Mutating a minibinder against a YjcQ family protein

The target is a YjcQ family protein from Ligilactobacillus salivarius.

Target sequence: MDKESIVYDILEKLGRGEEANFTEYGIDQKEFGDIVEECQNNGYIEEASFSRAKGEIRVTFLNKAKLTSKGIKYVQDYSKSME

Starting binder sequence: NNGESVISEEEIEELADALMILAKQIIKKTGEKDPKVIAKLAIKKVKTDKNVGKNFPDDQLEALKKDEKKVKKMLIKKLKKLIEEENQ

Folding the sequences together gives this model.
């Protein structure tokens, strides 16, 4: 899956109260964590947490994470554009 | 298990740091203040909640099984430090 599709899937699942896992996308924990952190930095999600070692994300926690209003709108807009 | 111990203090500390994230959630949710109780609950959550456990690399889960006492001790140490900082 390309990065935009991964982002959409992560956010769409979070909006349904589900937690994506990095194994669903054939990527490693660092790549998944970088994507989730970028989503949070862009203001689409909040309350994601990350554990780091040697400057790399090793574990990503989504169990407290939720979409912001901006994230909800992003998912809705993306869904409408996928015809 | 001198020459057979493959789990470094760095790996134990990485795992304890990840567990601190869960421990903070437990403190916030339950109001629990005893570091030993919080540490036990955080470790239990990793071992029993598949949604939490799947976030950890397999080598860290194996380290937790083999050296739980060392991991718990490190986690308790970090929790005591956290609680002292919140009292300042």
């Amino acid at each position: 899956m390309d990065k935009e599709s991964i982002v959409y899937d992560i956010l769409e699942k979070l909006g349904r109260g589900e937690e994506a896992n990095f194994t669903e996308y054939g990527i490693d924990q660092k790549e998944f964590g970088d994507i989730v952190e970028e989503c949070q930095n862009n203001g689409y999600i909040e309350e994601a947490s990350f554990s780091r070692a040697k400057g790399e994300i090793r574990v990503t926690f989504l169990n407290k994470a939720k979409l912001t209003s901006k994230g909800i709108k992003y998912v809705q807009d993306y869904s409408k554009s996928m015809e | 298990n001198n020459g057979e111990s493959v789990i470094s203090e760095e790996e134990i500390e990485e795992l304890a740091d990840a567990l601190m994230i869960l421990a903070k959630q437990i403190i916030k949710k339950t109001g629990e203040k005893d570091p030993k109780v919080i540490a036990k609950l955080a470790i239990k959550k990793v071992k029993t909640d598949k949604n939490v456990g799947k976030n950890f690399p397999d080598d860290q889960l194996e380290a937790l099984k083999k050296d739980e006492k060392k991991v718990k001790k490190m986690l308790i140490k970090k929790l005591k430090k956290l609680i002292e900082e919140e009292n300042q």

Every structure and every change in binding described here is predicted by a computational model, and none is measured.

1. Problem: The starting binder is the first reference, meaning the best design so far. Its Gln25 hydrogen-bonds to target Asn63 and rests against target Lys64, while its Lys72 has no stable contact. Do aspartate in place of Gln25 and glutamate in place of Lys72 hurt binding? Solution: Yes, they hurt predicted binding, and the model cannot place the mutant reliably. Aspartate is shorter than glutamine and lacks its hydrogen-bond donor, a plausible cause, though the two mutations are not separated here.

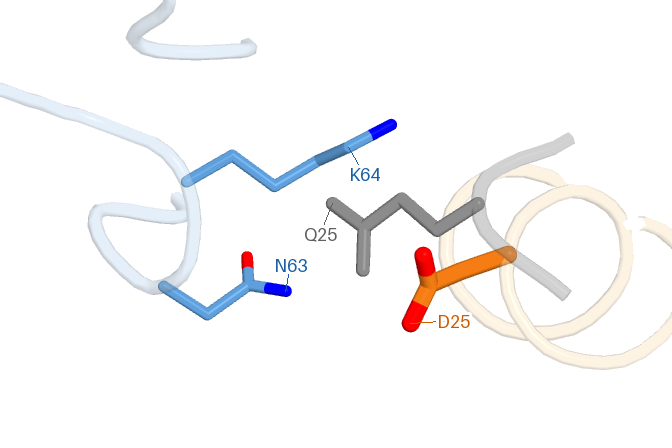
Aspartate in place of Gln25 near target Asn63 and Lys64, with the old side chain gray, the new one orange and target residues blue. Here and below, any dashes link polar atoms that lie close in one sampled model; only those that persist from model to model count as bonds in the text.

2. Problem: This mutant has glutamate in place of Gln25, the partner of target Asn63 and Lys64, and asparagine in place of Leu41, which has no regular target partner. Does the pair improve binding, or is it a liability? Solution: It is a predicted liability, with an uncertain bound position. Glutamate matches glutamine's length, so the neutral amide may be what matters, although losing leucine could also unsettle the binder's second helix.

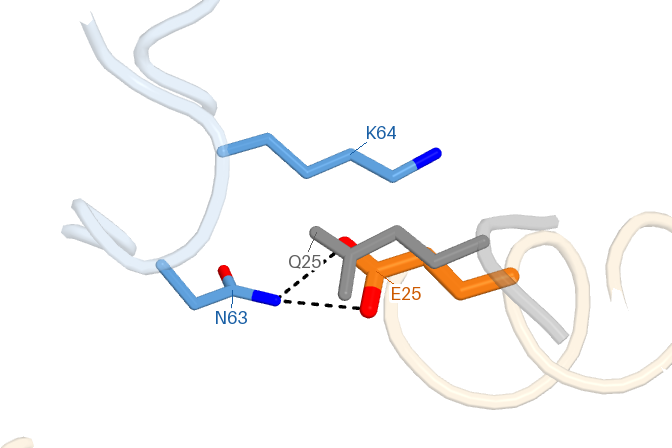
Glutamate in place of Gln25, beside target Asn63 and Lys64.

3. Problem: Binder Ala18 makes a backbone hydrogen bond with target Ser51, binder Lys54 lies against target Asn21, and binder Phe56 against target Val59 and Phe61. Briefly, what does tyrosine in place of all three do to binding? Solution: It greatly impairs predicted binding. No dependable complex emerges. Crowding is a reasonable guess where a large ring replaces alanine, but any of the three could be responsible.

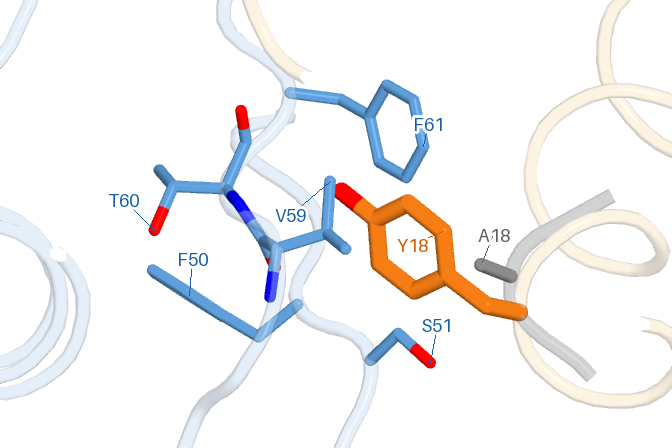
Tyrosine in place of Ala18, overlaid on the reference pose near target Ser51, Val59 and Phe61.

4. Problem: Glu86, near the end of the binder's fourth helix, makes no lasting contact with the target. Does leucine in place of Glu86 hurt binding? Solution: No, predicted binding is essentially unchanged, and the reference stays. Leucine does not engage the target either, which probably explains why losing the charge matters so little.

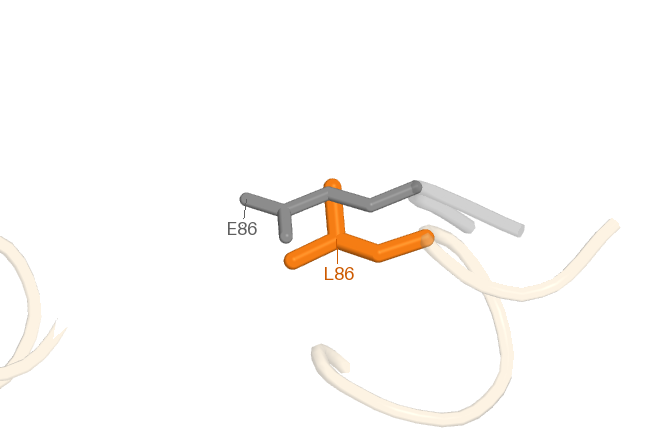
Leucine in place of Glu86, with no target residue close enough to draw.

5. Problem: Binder Glu10 forms a salt bridge with target Lys54, and binder Lys45 grazes target Asn63. Do methionine in place of Glu10 and glutamine in place of Lys45 improve binding, or are they a liability? Solution: They are a liability in the model, which leaves the new contacts unresolved. Uncharged methionine cannot form a salt bridge, making it the likelier cause, though it is not tested alone.

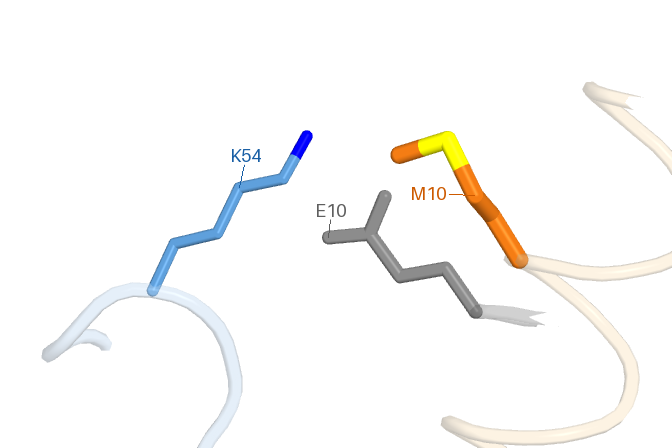
Methionine in place of Glu10, beside target Lys54.

6. Problem: Ile21, in the binder's first helix, sits against target Ser49, Phe50, Ser51 and Phe61. Asn55, in its third helix, only brushes target Asn21, Gln29 and Arg58 through Phe61. Briefly, what do valine in place of Ile21 and glutamine in place of Asn55 do to binding? Solution: They greatly improve predicted binding, and this mutant becomes the reference. Val21 keeps only target Phe61, while Gln55 hydrogen-bonds to the backbone of target Ala20 and leans on target Thr60. Binder Asn51 and Val52 also settle against target Glu19 and Asn63, respectively. Glutamine's extra methylene may let its amide reach the backbone, and the smaller valine may allow closer seating, but the credit belongs to the pair.

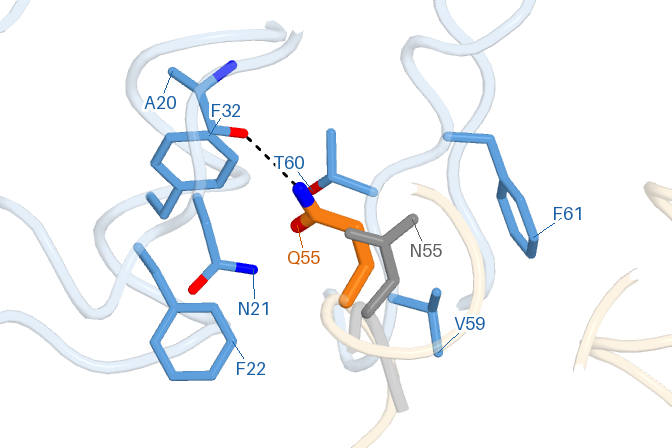
Glutamine in place of Asn55, with target residues including Ala20, Asn21 and Thr60.

7. Problem: Binder Lys54 now both rests on target Asn21 and shares a backbone hydrogen bond with it. Does alanine in place of Lys54 hurt binding? Solution: No, it is predicted to help, and the mutant is the new reference. The backbone bond survives while the packing disappears. The contacts alone do not explain the gain; perhaps alanine steadies the helix and removes a flexible side chain that is costly to confine.

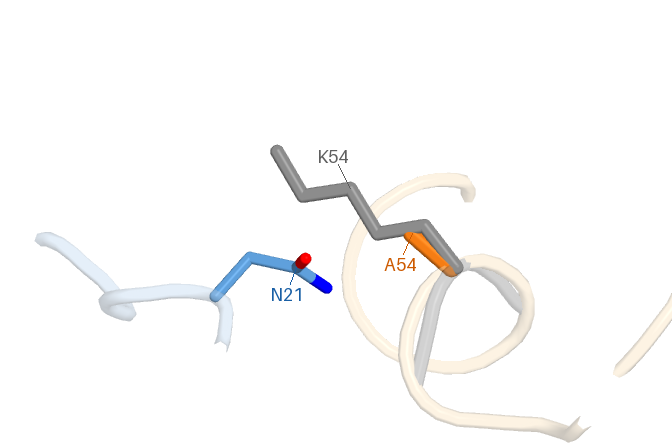
Alanine in place of binder Lys54, beside target Asn21.

8. Problem: Take tyrosine in place of Ala18, arginine in place of Asn51 and tyrosine in place of Gln55. On the target, Ala18 bonds to Ser51, Asn51 touches Glu19, and Gln55 engages Ala20 and Thr60. Does the combination improve binding, or is it a liability? Solution: It is a severe predicted liability, and the mutant finds no convincing position. Tyr18 again accompanies a large loss, though replacing the amide of Gln55 could be costly too.

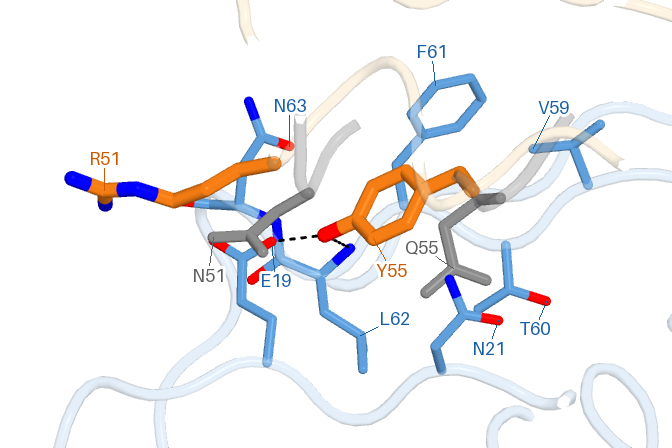
Tyrosine in place of Gln55 and arginine in place of Asn51, near target Glu19, Asn21 and Thr60.

9. Problem: Met74, in the binder's fourth helix, has no consistent target partner. Briefly, what does valine in place of Met74 do to binding? Solution: It has essentially no predicted effect and is not kept. Valine gains no partner, and the helix apparently tolerates the smaller, branched side chain.

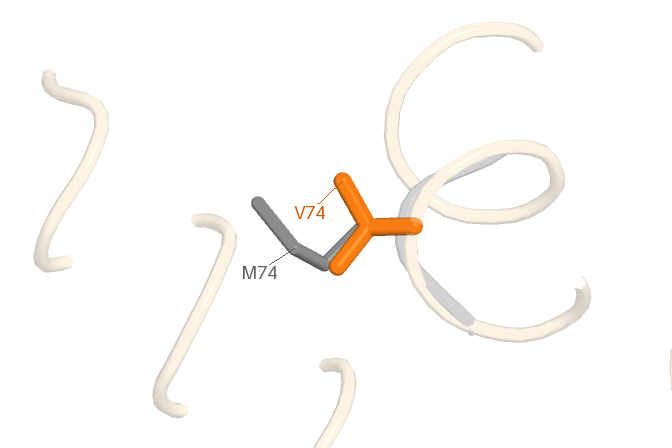
Valine in place of Met74, with no target residue nearby.

10. Problem: Binder Lys72 lies outside the interface. Does glutamate in place of Lys72, on its own, hurt binding? Solution: No, computed binding is essentially unchanged, and the reference stands. Glutamate also stays clear of the target. Although the reference has changed since then, this points to Asp25 as the cause of the loss in mutant 1.

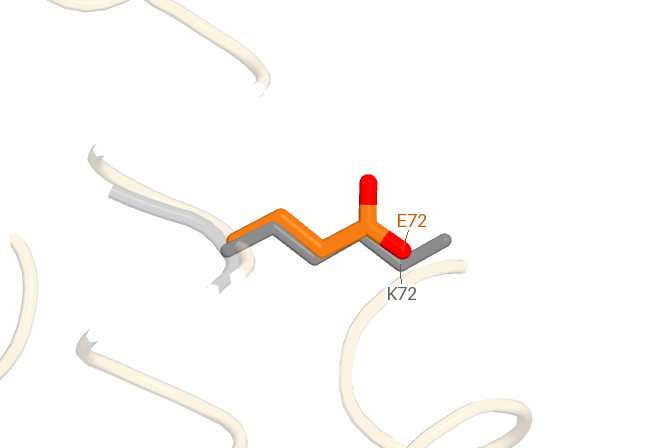
Glutamate in place of Lys72, with no target residue in range.

11. Problem: This mutant has isoleucine in place of Val21, aspartate in place of Gln25 and asparagine in place of Gln55. On the target, Val21 meets Phe61, Gln25 meets Asn63 and Lys64, and Gln55 meets Ala20 and Thr60. Do the mutations improve binding, or are they a liability? Solution: They are a major predicted liability, with no trustworthy contacts to inspect. The loss is understandable, since they undo mutant 6 and add the suspect Asp25.

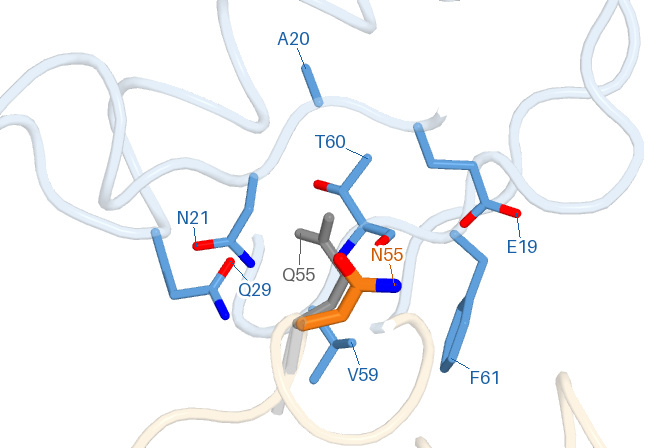
Asparagine in place of Gln55, with target residues including Ala20, Asn21 and Thr60.

12. Problem: The same binder residues, facing target Phe61, Asn63, Lys64, Ala20 and Thr60, change again. Briefly, what do isoleucine in place of Val21, tyrosine in place of Gln25 and threonine in place of Gln55 do to binding? Solution: They sharply impair modelled binding, and the complex is poorly defined. Threonine is probably too short, and tyrosine too differently shaped, to reproduce the glutamines' hydrogen bonds, but each mutation's share is unknown.

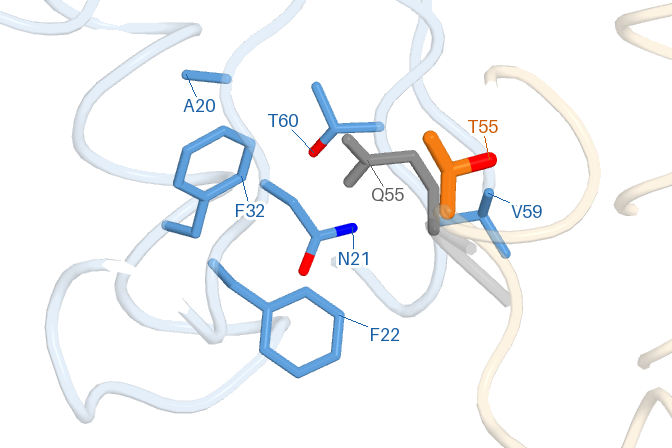
Threonine in place of Gln55, overlaid on the reference pose near target Ala20, Asn21 and Thr60.

13. Problem: Binder Ala18 has its backbone hydrogen bond with target Ser51. Does tryptophan in place of Ala18 hurt binding? Solution: Yes, it hurts predicted binding badly, and the model cannot settle on an arrangement. This single mutation isolates the position. The first helix seems to run too close to the target's strands to admit a large ring, which also fits both Tyr18 mutants.

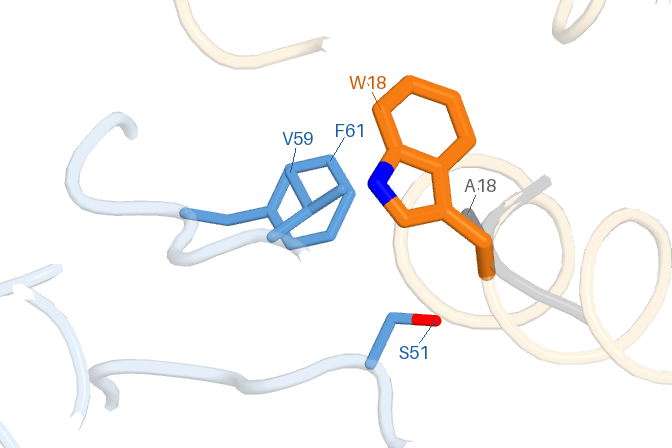
Tryptophan in place of Ala18, beside target Ser51, Val59 and Phe61.

14. Problem: Consider threonine in place of Ser8, leucine in place of Gln60 and leucine in place of Glu86. Gln60 skims target Arg58 and Val59, and the others have no stable contact. Does the set improve binding, or is it a liability? Solution: It improves predicted binding, and all three mutations enter the reference. Leu60 skims the same residues, and Thr8 and Leu86 remain unengaged. Elsewhere, binder Ala18 gains contact with target Val59, and binder Ala54 and Gln55 nestle against target Asn21, although Ala54 loses its backbone bond. A subtle reseating may be responsible. Leu86 alone is neutral in mutant 4, but no single mutation can be credited.

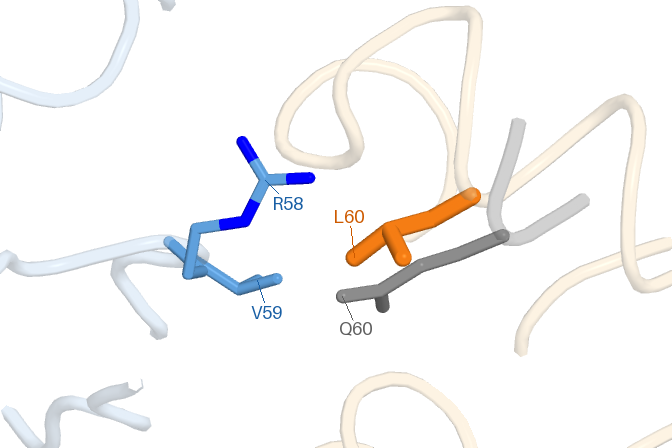
Leucine in place of Gln60, beside target Arg58 and Val59.

15. Problem: Binder Leu22 presses against target Phe61, while binder Gln55 bonds to target Ala20 and touches target Asn21 and Thr60. Briefly, what does asparagine in place of both Leu22 and Gln55 do to binding? Solution: It greatly impairs predicted binding. Asn22 hardly reaches Phe61, and Asn55 keeps Ala20 and Asn21 but loses Thr60. Because the hydrogen bond survives, lost packing is the likely cause: a short polar side chain covers an aromatic ring poorly, and asparagine has less reach than glutamine.

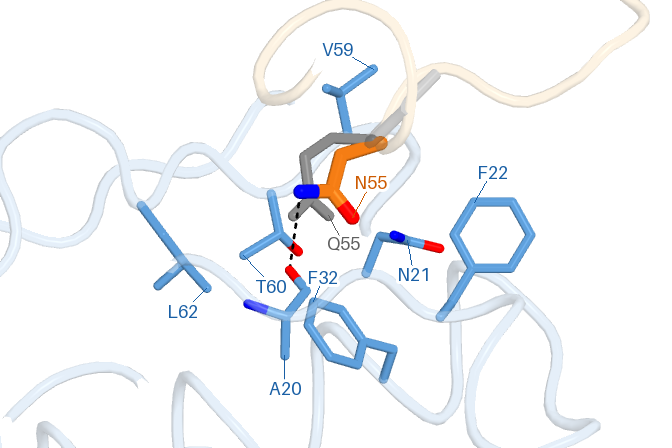
Asparagine in place of Gln55, near target Ala20, Asn21, Phe22 and Thr60.

16. Problem: On the target, Lys54 pairs with binder Glu10, Ser51 and Val59 meet binder Ala18, and Arg58 and Val59 lightly touch binder Leu60. Do leucine in place of Glu10, lysine in place of Ala18 and methionine in place of Leu60 hurt binding? Solution: Yes, predicted binding falls steeply, with no reliable placement. Removing the salt bridge and crowding position 18 probably contribute, echoing mutants 5 and 13.

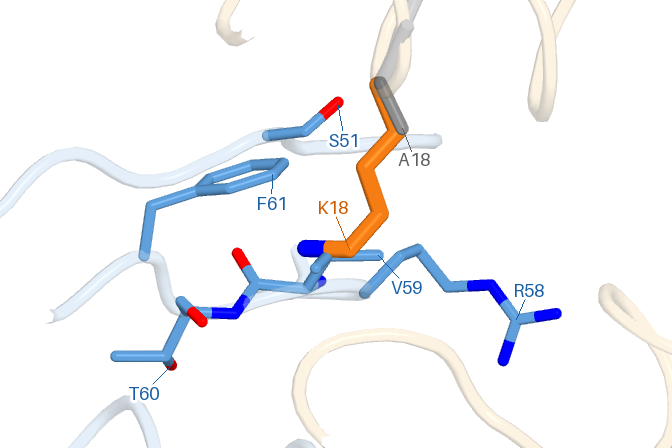
Lysine in place of Ala18, overlaid on the reference pose near target Ser51, Arg58 and Val59.

17. Problem: This mutant has threonine in place of Ile26, arginine in place of Ala54 and asparagine in place of Gln55. Ile26 has no regular target partner, Ala54 touches target Asn21, and Gln55 engages target Ala20, Asn21 and Thr60. Do they improve binding, or are they a liability? Solution: They are a predicted liability. Thr26 stays unengaged and Arg54 still touches Asn21, while Asn55 again keeps its other partners but loses Thr60. That recurring loss suggests glutamine's length matters, though the other mutations may contribute.

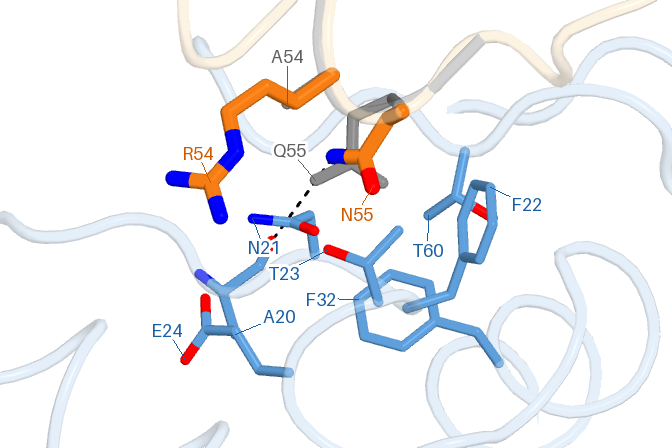
Asparagine in place of Gln55 and arginine in place of Ala54, near target Ala20, Asn21 and Thr60.

18. Problem: Binder Leu19 is next to Ala18 but makes no persistent target contact. Briefly, what does glutamine in place of Leu19 do to binding? Solution: It has no appreciable predicted effect, so the reference stays. Glutamine makes no lasting contact either, suggesting that the direction a helical side chain faces matters more than its neighbors in sequence.

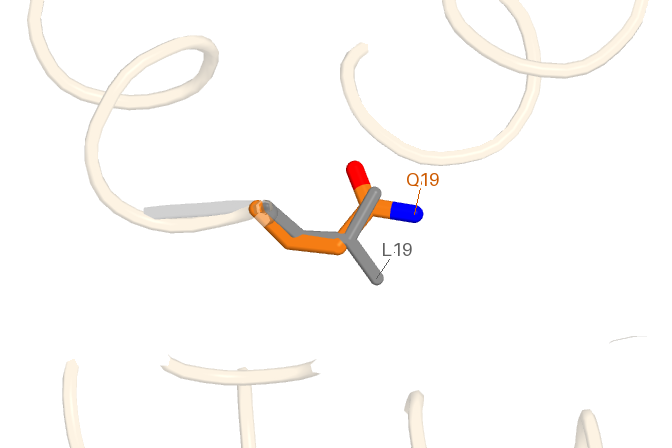
Glutamine in place of Leu19, with no target residue close enough to show.

19. Problem: Binder Ala54 touches target Asn21, binder Pro57 rests on target Gln29 and Arg58, and binder Leu60 grazes target Arg58 and Val59. Do leucine in place of Ala54, glycine in place of Pro57 and histidine in place of Leu60 hurt binding? Solution: Yes, they hurt predicted binding. Leu54 trades packing for a backbone hydrogen bond with Asn21, Gly57 only brushes target Phe22 and Gln29, and His60 keeps leucine's faint contacts. Binder Gln55 and Phe56 gain backbone hydrogen bonds with target Gln29, but losing proline's packing and rigidity in the loop may outweigh them.

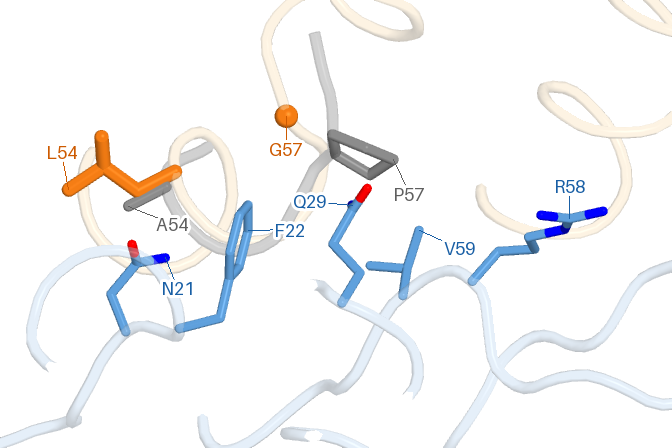
Glycine in place of Pro57 and leucine in place of Ala54, near target Asn21, Gln29 and Arg58.

The best design is mutant 14, predicted to bind far better than the start, with a confidently modelled interface. It carries threonine in place of Ser8, valine in place of Ile21, alanine in place of Lys54, glutamine in place of Asn55, and leucine in place of both Gln60 and Glu86.

Final binder sequence: NNGESVITEEEIEELADALMVLAKQIIKKTGEKDPKVIAKLAIKKVKTDKNVGAQFPDDLLEALKKDEKKVKKMLIKKLKKLIEELNQ

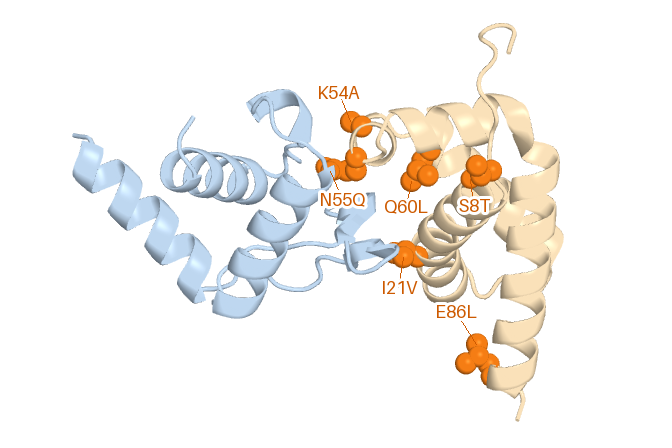
The final complex, with the target pale blue, the binder pale orange and side chains that differ from the start as orange spheres.

The predictions favor a binder that lays closely fitting nonpolar side chains on the target's strands. Small Ala18 sits by target Ser51 and Val59, while binder Val21, Leu22 and Phe56 cover target Phe61. Around this patch they favor long, neutral amides: Gln25 for target Asn63 and Lys64, and Gln55 for the backbone of target Ala20 and for target Asn21 and Thr60. Alanine is preferred to lysine at binder position 54, and Pro57 supplies packing against target Gln29 and Arg58. Acidic side chains complete the final model, with binder Glu10 pairing with target Lys54, and binder Glu14 and Asp59, neither tested by mutation, with target Arg58.

The clearest thing the predictions disfavor is bulk at binder position 18. Mutants with several mutations also argue against replacing either glutamine, making Leu22 polar, removing the charge of Glu10 or exchanging Pro57 for glycine. The single mutations away from the interface, at binder positions 19, 72, 74 and 86, leave predicted binding about the same.